Student: The target is a cupin type-2 domain-containing protein: MSQYRARPPAVPTVLVDDDVVRITRWDFEPGADTGHHVHGLGYVVVPMTDCQFLLEEPSGDRRVDIAKGAAYRREAGVEHNVVNAGSEPMSFIEVEYKRS

The starting antibody Fv is: VH: EVQLVESGGGLVQPGRSLRLSCAASGFTFSYFAMNWVRQAPGKGLEWVSGIRGNGGYTSYADSVQGRFTISRDNGKNSLYLQMNSLRAEDTALYFCAKMVHDGGGYKYFDVWGQGTMVTVSS VL: QSELTQPRSVSGSPGQSVTISCTGSSSNIGALNSVHWYQQHPGKAPKLLISGNSNRASGVPDRFSGSKSGNTASLTISGLQAEDEADYYCQSNENNGLGQVFGTGTDVTVL

A model of the two together, with the target as the first chain:
């Protein structure tokens, strides 16, 4: 059995990157993933659609469903792969803050 | 301490093959994309090839496409570059580099090896 | 050659500031892509200085600063010291792939 999962890549679009914040829109086809990545900054996520996440983290996989227009915050140091586990395209805005 | 140690360089004739290795330690190897970057004597840095942590996605510079193959063995924490049909212009110091993929999708090299020299000469 | 152009060399006296430009196009640097900076001493491997346009890597003195405007990124070394004499490279990403582009490199001389 292959260890590789053939997932389409999620598409980041950096909207703002200045001294204060980096703001990125992430767009996911069904089944798309970001790849394993490391958050060097604390950040806020705001879904632009309903989002059904599969989060692949060192501590184990977990599913998280978040409605359009909700928001949540994570600390710096998070590392994971983010997967669109839903059957519809999803997108969210990620706001990373450079000043605390 | 994160360390990357390249090996397998040497003097080879044009048209021949050579395989480079990079031994990694001090981090979870399978999480990170790995890359080869080369530097011809007296010249600048040139990205050669990259591979995702799971090994399923590879990419190559146009100058080496079809001749070089990047691979990894996550069980041995090792990165490889198979170089076929070598040309004089492939003469360079070859670095192994660890790629960080951050939350905004930025990709950069946080740790580099010392390099292994490949000389292609008649 | 590479898409990212840097001056071939810059020089300054100890204590002065030097600035290294890295110029690309609207399809790379100008597209809000990030720029990263590396220092390379003779005979040594490159070392990360700046990631994400302006974020200093761990252990890098604050006399190194980075910025980006339009199609041009800049690395500034203030309070120039003898140990800053080295080659400097910018780097940018190509889209969602693993492809990378390096600048042509700049030789910094401390007079």
């Amino acid at each position: 059995m292959s260890q590789y999962r053939a997932r389409p890549p999620a598409v980041p679009t950096v909207l703002v990157d200045d001294d204060v914040v980096r703001i990125t829109r992430w767009d996911f086809e069904p089944g798309a993933d970001t790849g394993h990545h490391v958050h060097g900054l604390g950040y806020v996520v705001v879904p632009m659609t309903d989002c059904q996440f599969l989060l692949e983290e060192p501590s184990g996989d977990r599913r998280v469903d978040i409605a359009k227009g909700a928001a949540y915050r994570r600390e710096a140091g998070v590392e994971h792969n983010v997967v669109n586990a839903g059957s519809e395209p999803m997108s969210f805005i990620e706001v990373e803050y450079k000043r605390s | 301490e994160v360390q990357l140690v390249e090996s397998g360089g040497g003097l080879v004739q044009p048209g021949r093959s050579l395989r480079l290795s990079c031994a990694a330690s001090g981090f979870t190897f399978s999480y990170f994309a790995m890359n080869w970057v080369r530097q011809a004597p007296g010249k600048g840095l040139e990205w050669v090839s990259g591979i995702r942590g799971n090994g399923g996605y590879t990419s190559y510079a146009d100058s080496v496409q079809g001749r070089f193959t990047i691979s990894r063995d996550n069980g041995k924490n090792s990165l490889y570059l198979q170089m076929n049909s070598l040309r004089a212009e492939d003469t360079a110091l070859y670095f192994c580099a660890k790629m960080v993929h951050d939350g905004g999708g930025y990709k950069y090299f946080d740790v580099w090896g010392q390099g292994t020299m490949v000389t292609v000469s008649s | 050659q590479s898409e990212l152009t840097q001056p071939r060399s810059v020089s300054g006296s100890p204590g002065q500031s030097v600035t290294i430009s890295c110029t690309g196009s609207s399809s790379n640097i100008g597209a809000l892509n990030s720029v990263h900076w590396y220092q390379q001493h003779p005979g040594k491997a490159p070392k990360l200085l700046i990631s994400g346009n302006s974020n200093r890597a761990s252990g890098v003195p604050d006399r190194f600063s980075g910025s980006k405007s339009g199609n041009t990124a800049s690395l500034t070394i203030s309070g120039l010291q003898a140990e800053d004499e080295a080659d400097y490279y910018c780097q940018s990403n190509e889209n969602n792939g693993l492809g990378q582009v390096f600048g042509t490199g700049t030789d910094v001389t401390v007079l």

How does it sit?

Tutor: Every structure and effect here is predicted, with no binding measurements involved. Numbering is sequential along each chain; HC and LC mark heavy- and light-chain residues, and unmarked residues are the target's.

In CDR-H3, HC His101 lies against His37 and hydrogen-bonds backbone to backbone with Val38, HC Asp102 salt-bridges Arg22, and HC Tyr106 meets Val14, Asp17 and Arg22. Around them, HC Arg52 pairs with Asp33, HC Asn54 touches Tyr4, HC Tyr31 rests on His36 and Pro58, and LC Leu32 covers Val14 and Leu15.

Student: What about HC tyrosine 57 to methionine with HC glycine 105 to tyrosine? The originals graze Tyr4, and Pro12 and Trp26, respectively.

Tutor: Predicted binding is weaker, with no reliable pose. The new ring may be too bulky, but either replacement could be responsible.

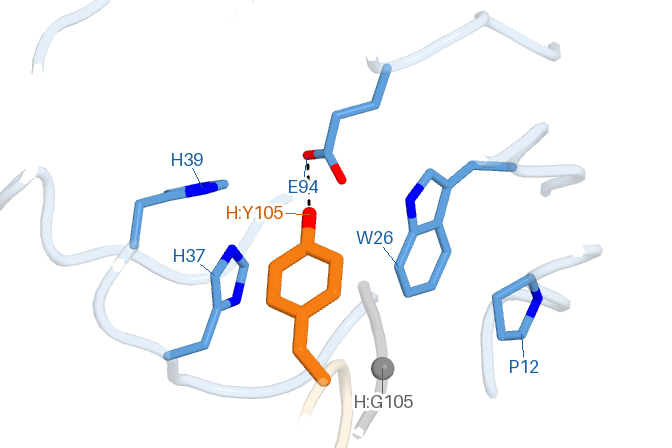
HC glycine 105 to tyrosine near Pro12 and Trp26, with old in gray, new in orange and target residues in blue. In every panel, a dashed line is a polar contact in that particular model; a bond that most other predictions lack is treated as absent in the text.

Student: And HC tyrosine 31 to leucine, at His36 and Pro58, with LC asparagine 96 to aspartate, where the asparagine brushes Val11 and Pro12?

Tutor: This mutant is predicted to bind worse. Its placement is uncertain, though losing the aromatic contact could matter.

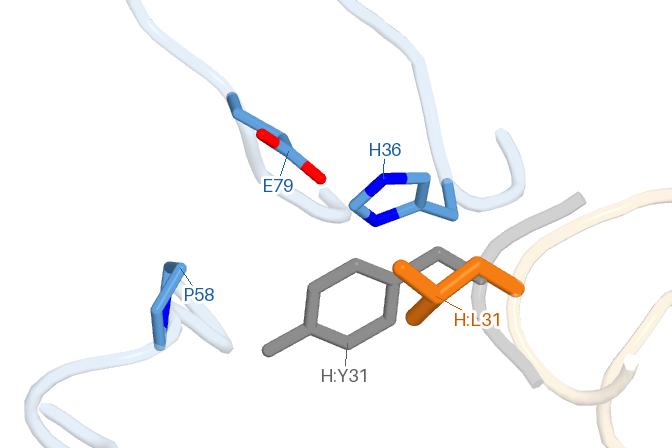
HC tyrosine 31 to leucine beside His36, Pro58 and Glu79.

Student: Suppose both stay aromatic: HC tyrosine 31 to histidine, again at His36, and HC tyrosine 106 to tryptophan, where tyrosine hydrogen-bonds to Asp17?

Tutor: The pair comes out behind in the prediction and finds no convincing pose. Perhaps ring size or the lost hydroxyl counts.

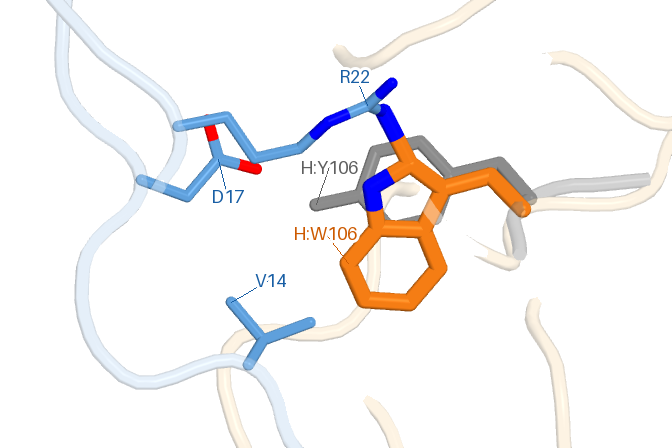
HC tyrosine 106 to tryptophan near Val14, Asp17 and Arg22.

Student: How about HC glycine 105 to leucine, by Pro12 and Trp26, with HC tyrosine 106 to isoleucine, at Val14, Asp17 and Arg22?

Tutor: Predicted binding is about level, so the start remains the incumbent. HC Leu105 nestles against Pro12, Val14, Thr24 and Trp26, while HC Ile106 keeps only Arg22. HC Asp102 trades its salt bridge for a hydrogen bond to Gly40's backbone and nears the like-charged Glu96, and LC Leu32 leaves Leu15. Gains and losses plausibly cancel.

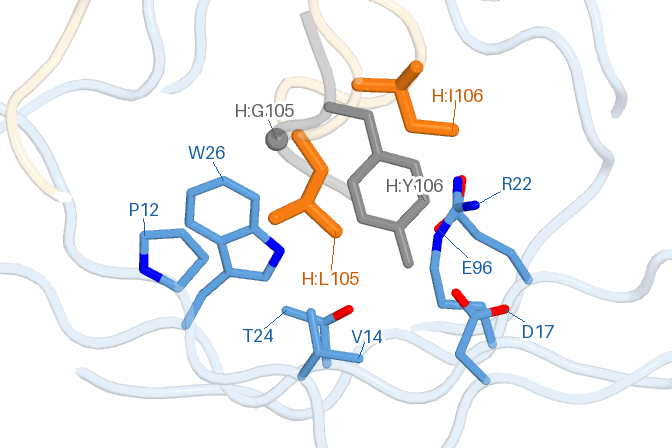
HC glycine 105 to leucine and HC tyrosine 106 to isoleucine among Pro12, Val14, Arg22 and Trp26.

Student: What if HC glycine 105 to leucine instead accompanies HC aspartate 102 to leucine, replacing Arg22's partner?

Tutor: Predicted binding is far weaker, with no dependable pose. Since HC Leu105 is tolerated in the previous mutant, suspicion falls on putting a hydrophobic side chain in the aspartate's charged surroundings.

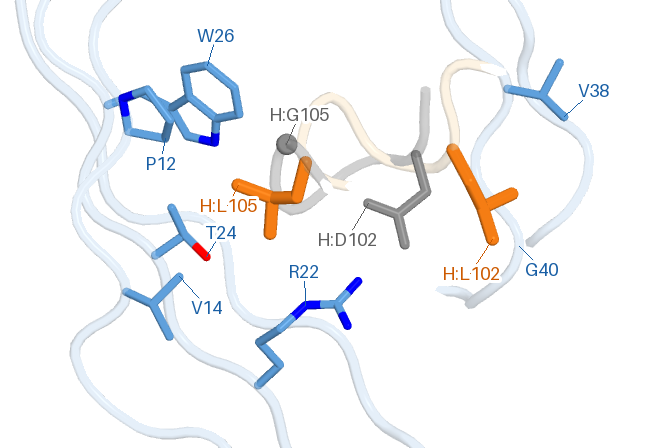
HC glycine 105 to leucine and HC aspartate 102 to leucine near Arg22, Trp26 and Gly40.

Student: Take HC histidine 101 to glutamine and HC glycine 104 to glutamate. The histidine contacts His37 and Val38; the glycine skims a surface including Arg22, Trp26, Glu94 and Glu96.

Tutor: That is strongly disfavored by the calculation. No clear pose emerges, but glutamate might crowd this spot and repel the target's glutamates.

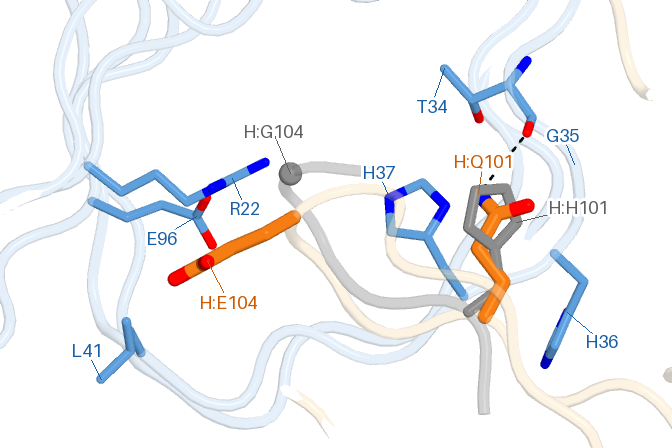
HC glycine 104 to glutamate and HC histidine 101 to glutamine near Arg22, His37 and Glu96.

Student: And the uncharged HC glycine 104 to asparagine there, with HC glycine 56 to isoleucine, which alters a faint contact with Tyr4?

Tutor: It is much less likely to bind, by the model, and has no settled placement. Both mutants at HC 104 suggest a need for glycine's size or flexibility, though neither isolates it.

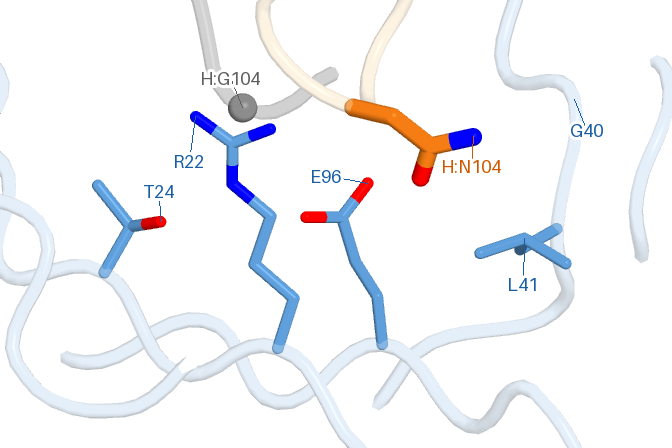
HC glycine 104 to asparagine near Arg22, Thr24 and Glu96.

Student: What of HC glycine 56 to alanine, beside Tyr4, with LC glycine 52 to arginine, at a position lacking steady contact?

Tutor: It comes out far behind in the prediction. With no trustworthy pose, the contacts don't explain why.

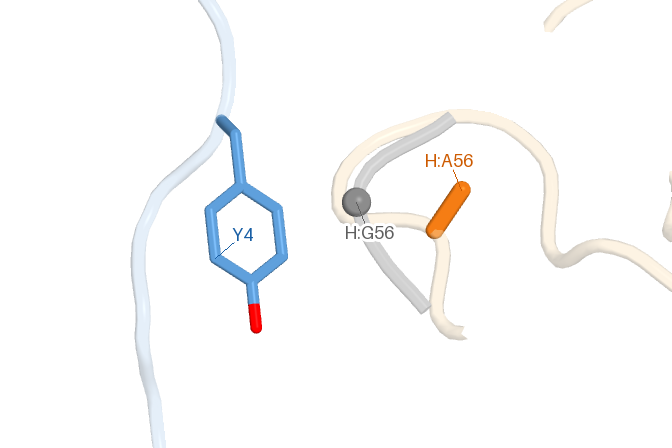
HC glycine 56 to alanine near Tyr4, overlaid on the incumbent's pose.

Student: Consider HC tyrosine 31 to aspartate, HC glycine 56 to phenylalanine, HC glycine 103 to alanine and LC asparagine 55 to glutamate.

Tutor: The first two positions adjoin His36 and Tyr4, respectively. HC Gly103 lightly touches residues including His37, His39 and Glu94, while LC Asn55 has no lasting contact. The mutant is predicted to bind far worse, without a reliable pose. Even a methyl may crowd HC 103, but four replacements obscure the cause.

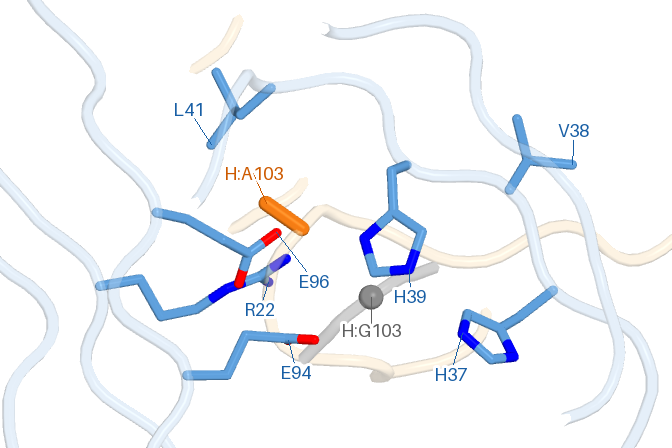
HC glycine 103 to alanine near His37, His39 and Glu94, overlaid on the incumbent's pose.

Student: And HC tyrosine 106 to phenylalanine, at Asp17, with LC leucine 32 to tyrosine, at Val14 and Leu15?

Tutor: Predicted binding is much weaker, and the pose unresolved. Phenylalanine cannot keep the hydrogen bond to Asp17, and tyrosine may overfill the leucine's place.

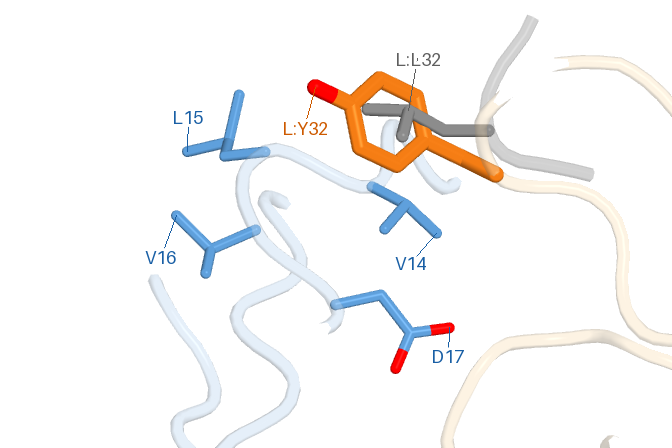
LC leucine 32 to tyrosine beside Val14, Leu15, Val16 and Asp17.

Student: How about HC glycine 105 to alanine, by Pro12 and Trp26, with HC tyrosine 106 to arginine, at Val14, Asp17 and Arg22?

Tutor: Predicted binding is stronger, making this the incumbent. The pose shifts: HC Ala105 presses on Pro12 and Trp26, and HC Arg106 salt-bridges Glu96 while lying against the like-charged Arg22. HC Asp102 exchanges Arg22 for Gly40's backbone, and HC Asn54 leaves Tyr4. The new packing and charge pair probably outweigh those costs together.

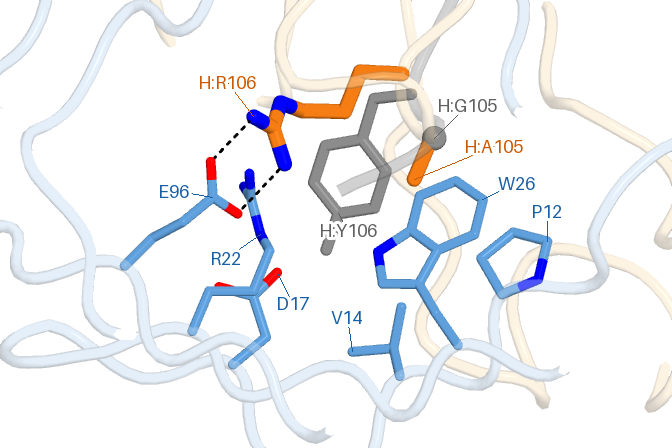
HC tyrosine 106 to arginine and HC glycine 105 to alanine among Pro12, Arg22, Trp26 and Glu96.

Student: From there, what of HC tyrosine 31 to arginine, HC histidine 101 to leucine, LC leucine 32 to glycine and LC asparagine 96 to glycine?

Tutor: HC Tyr31 now touches His36, HC His101 holds His37 and Val38, LC Leu32 covers Val14 and Leu15, and LC Asn96 has no steady partner. The combination is disfavored by the calculation. HC Arg31 adds Pro58 and a salt bridge to Glu79, and HC Leu101 adds Gly35, but LC Gly32 merely grazes Val14 and Asp17. That lost hydrophobic cover is a likely cost.

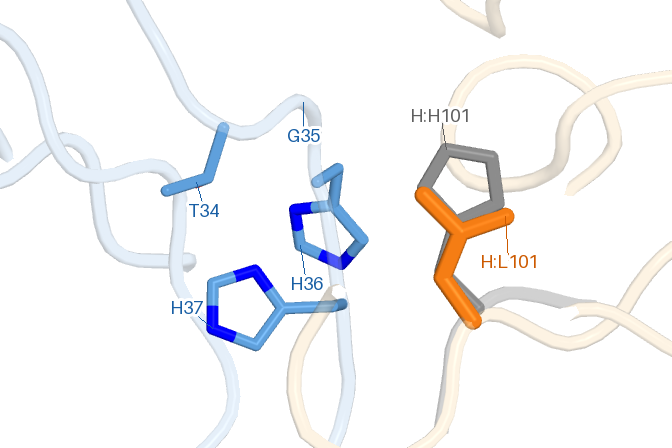
HC histidine 101 to leucine near Gly35 and His37.

Student: Suppose HC histidine 101 to leucine comes with HC tyrosine 31 to tryptophan, HC aspartate 110 to leucine and LC glycine 97 to isoleucine?

Tutor: The first two start from those same contacts; HC Asp110 makes no steady contact, and LC Gly97 brushes Pro9. This comes out ahead in the prediction, and all four carry forward. HC Trp31 spans His36 and Pro58, HC Leu101 adds Gly35, and LC Ile97 rests on Pro9. Hydrogen bonds also appear from HC Arg52 to Arg7's backbone and from LC Ser34 to Arg22. Broader packing may explain the gain, though no single replacement can be credited.

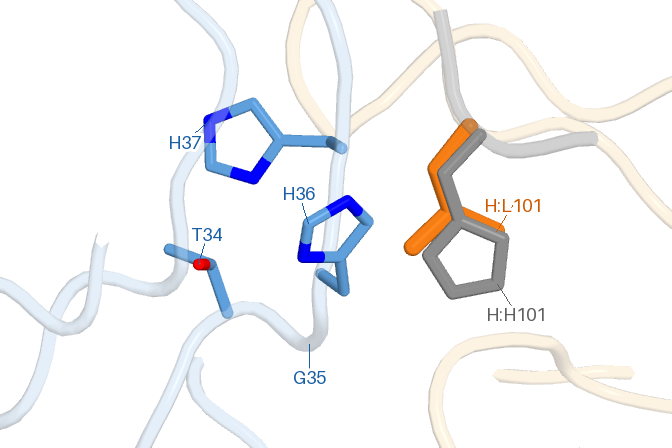
HC histidine 101 to leucine alongside Thr34, Gly35, His36 and His37.

Student: What about HC glycine 53 to methionine, at a position without steady contact, and HC leucine 101 to histidine, at Gly35, His37 and Val38?

Tutor: It is predicted to bind better and becomes the incumbent. HC Met53 takes over Gly35, while HC His101 meets Trp26 and keeps His37 and Val38, so the two may complement each other. The backbone of HC Gly104 gains hydrogen bonds to Arg22 and Glu94, and HC Asp102 now bonds Gly40 backbone to backbone. HC Gly103 loses a bond to Val38, and HC Arg106 eases off Arg22.

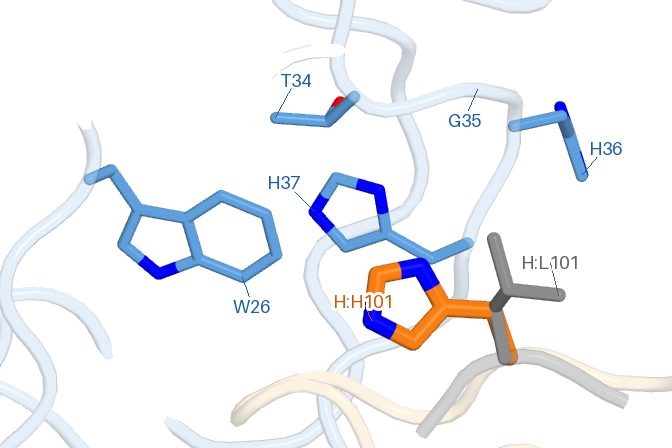
HC leucine 101 to histidine near Trp26, Gly35 and His37.

Student: And HC methionine 53 to leucine, HC aspartate 102 to isoleucine, HC alanine 105 to phenylalanine and LC leucine 32 to tyrosine?

Tutor: In order, the originals contact Gly35; Gly40; Pro12 and Trp26; and Val14, Val16 and Arg22. The mutant is far less likely to bind, by the model, and lacks a credible pose. It echoes earlier suspects: a hydrophobic HC 102 and rings at HC 105 and LC 32.

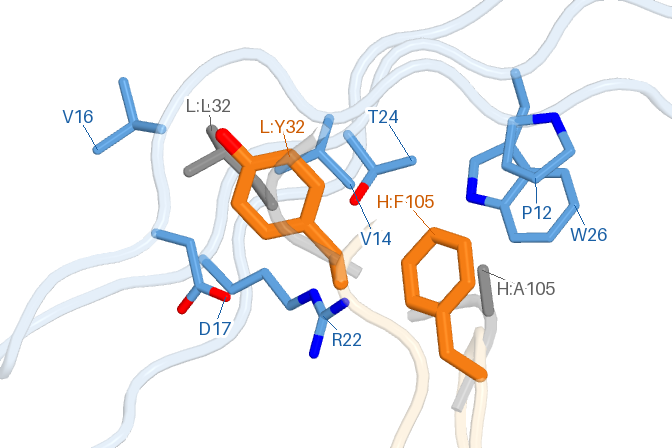
LC leucine 32 to tyrosine and HC alanine 105 to phenylalanine among Pro12, Val14, Val16 and Trp26.

Student: Which design ranks highest overall?

Tutor: The one carrying HC Trp31, HC Met53, HC Ala105, HC Arg106, HC Leu110 and LC Ile97. Its predicted binding is far stronger than the start's, with moderate confidence in the interface: VH: EVQLVESGGGLVQPGRSLRLSCAASGFTFSWFAMNWVRQAPGKGLEWVSGIRMNGGYTSYADSVQGRFTISRDNGKNSLYLQMNSLRAEDTALYFCAKMVHDGGARKYFLVWGQGTMVTVSS VL: QSELTQPRSVSGSPGQSVTISCTGSSSNIGALNSVHWYQQHPGKAPKLLISGNSNRASGVPDRFSGSKSGNTASLTISGLQAEDEADYYCQSNENNILGQVFGTGTDVTVL

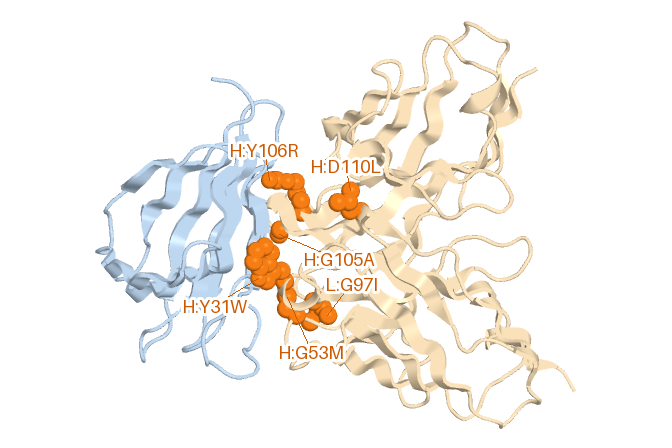
The whole final complex, with the target pale blue, the binder pale orange and side chains differing from the start as orange spheres.

Student: So what does this target want?

Tutor: The predictions favor a compact CDR-H3 that hydrogen-bonds through its backbone: HC His101 to Val38, HC Asp102 to Gly40, and HC Gly104 to Arg22 and Glu94. They favor small HC Ala105 against Pro12 and Trp26, together with positive HC Arg106 facing Glu96.

Around that loop, they favor aromatic HC Trp31 on His36 and Pro58, and hydrophobic HC Met53 on Gly35, LC Ile97 on Pro9 and LC Leu32 on Val14 and Val16. HC Arg52 and LC Lys68 supply positive partners for Asp33 and Asp17.

They disfavor mutants with side chains at HC 103 or HC 104, hydrophobic residues at HC 102, rings at HC 105, or glycine or tyrosine at LC 32. Because replacements always come in groups here, each individual preference remains an inference.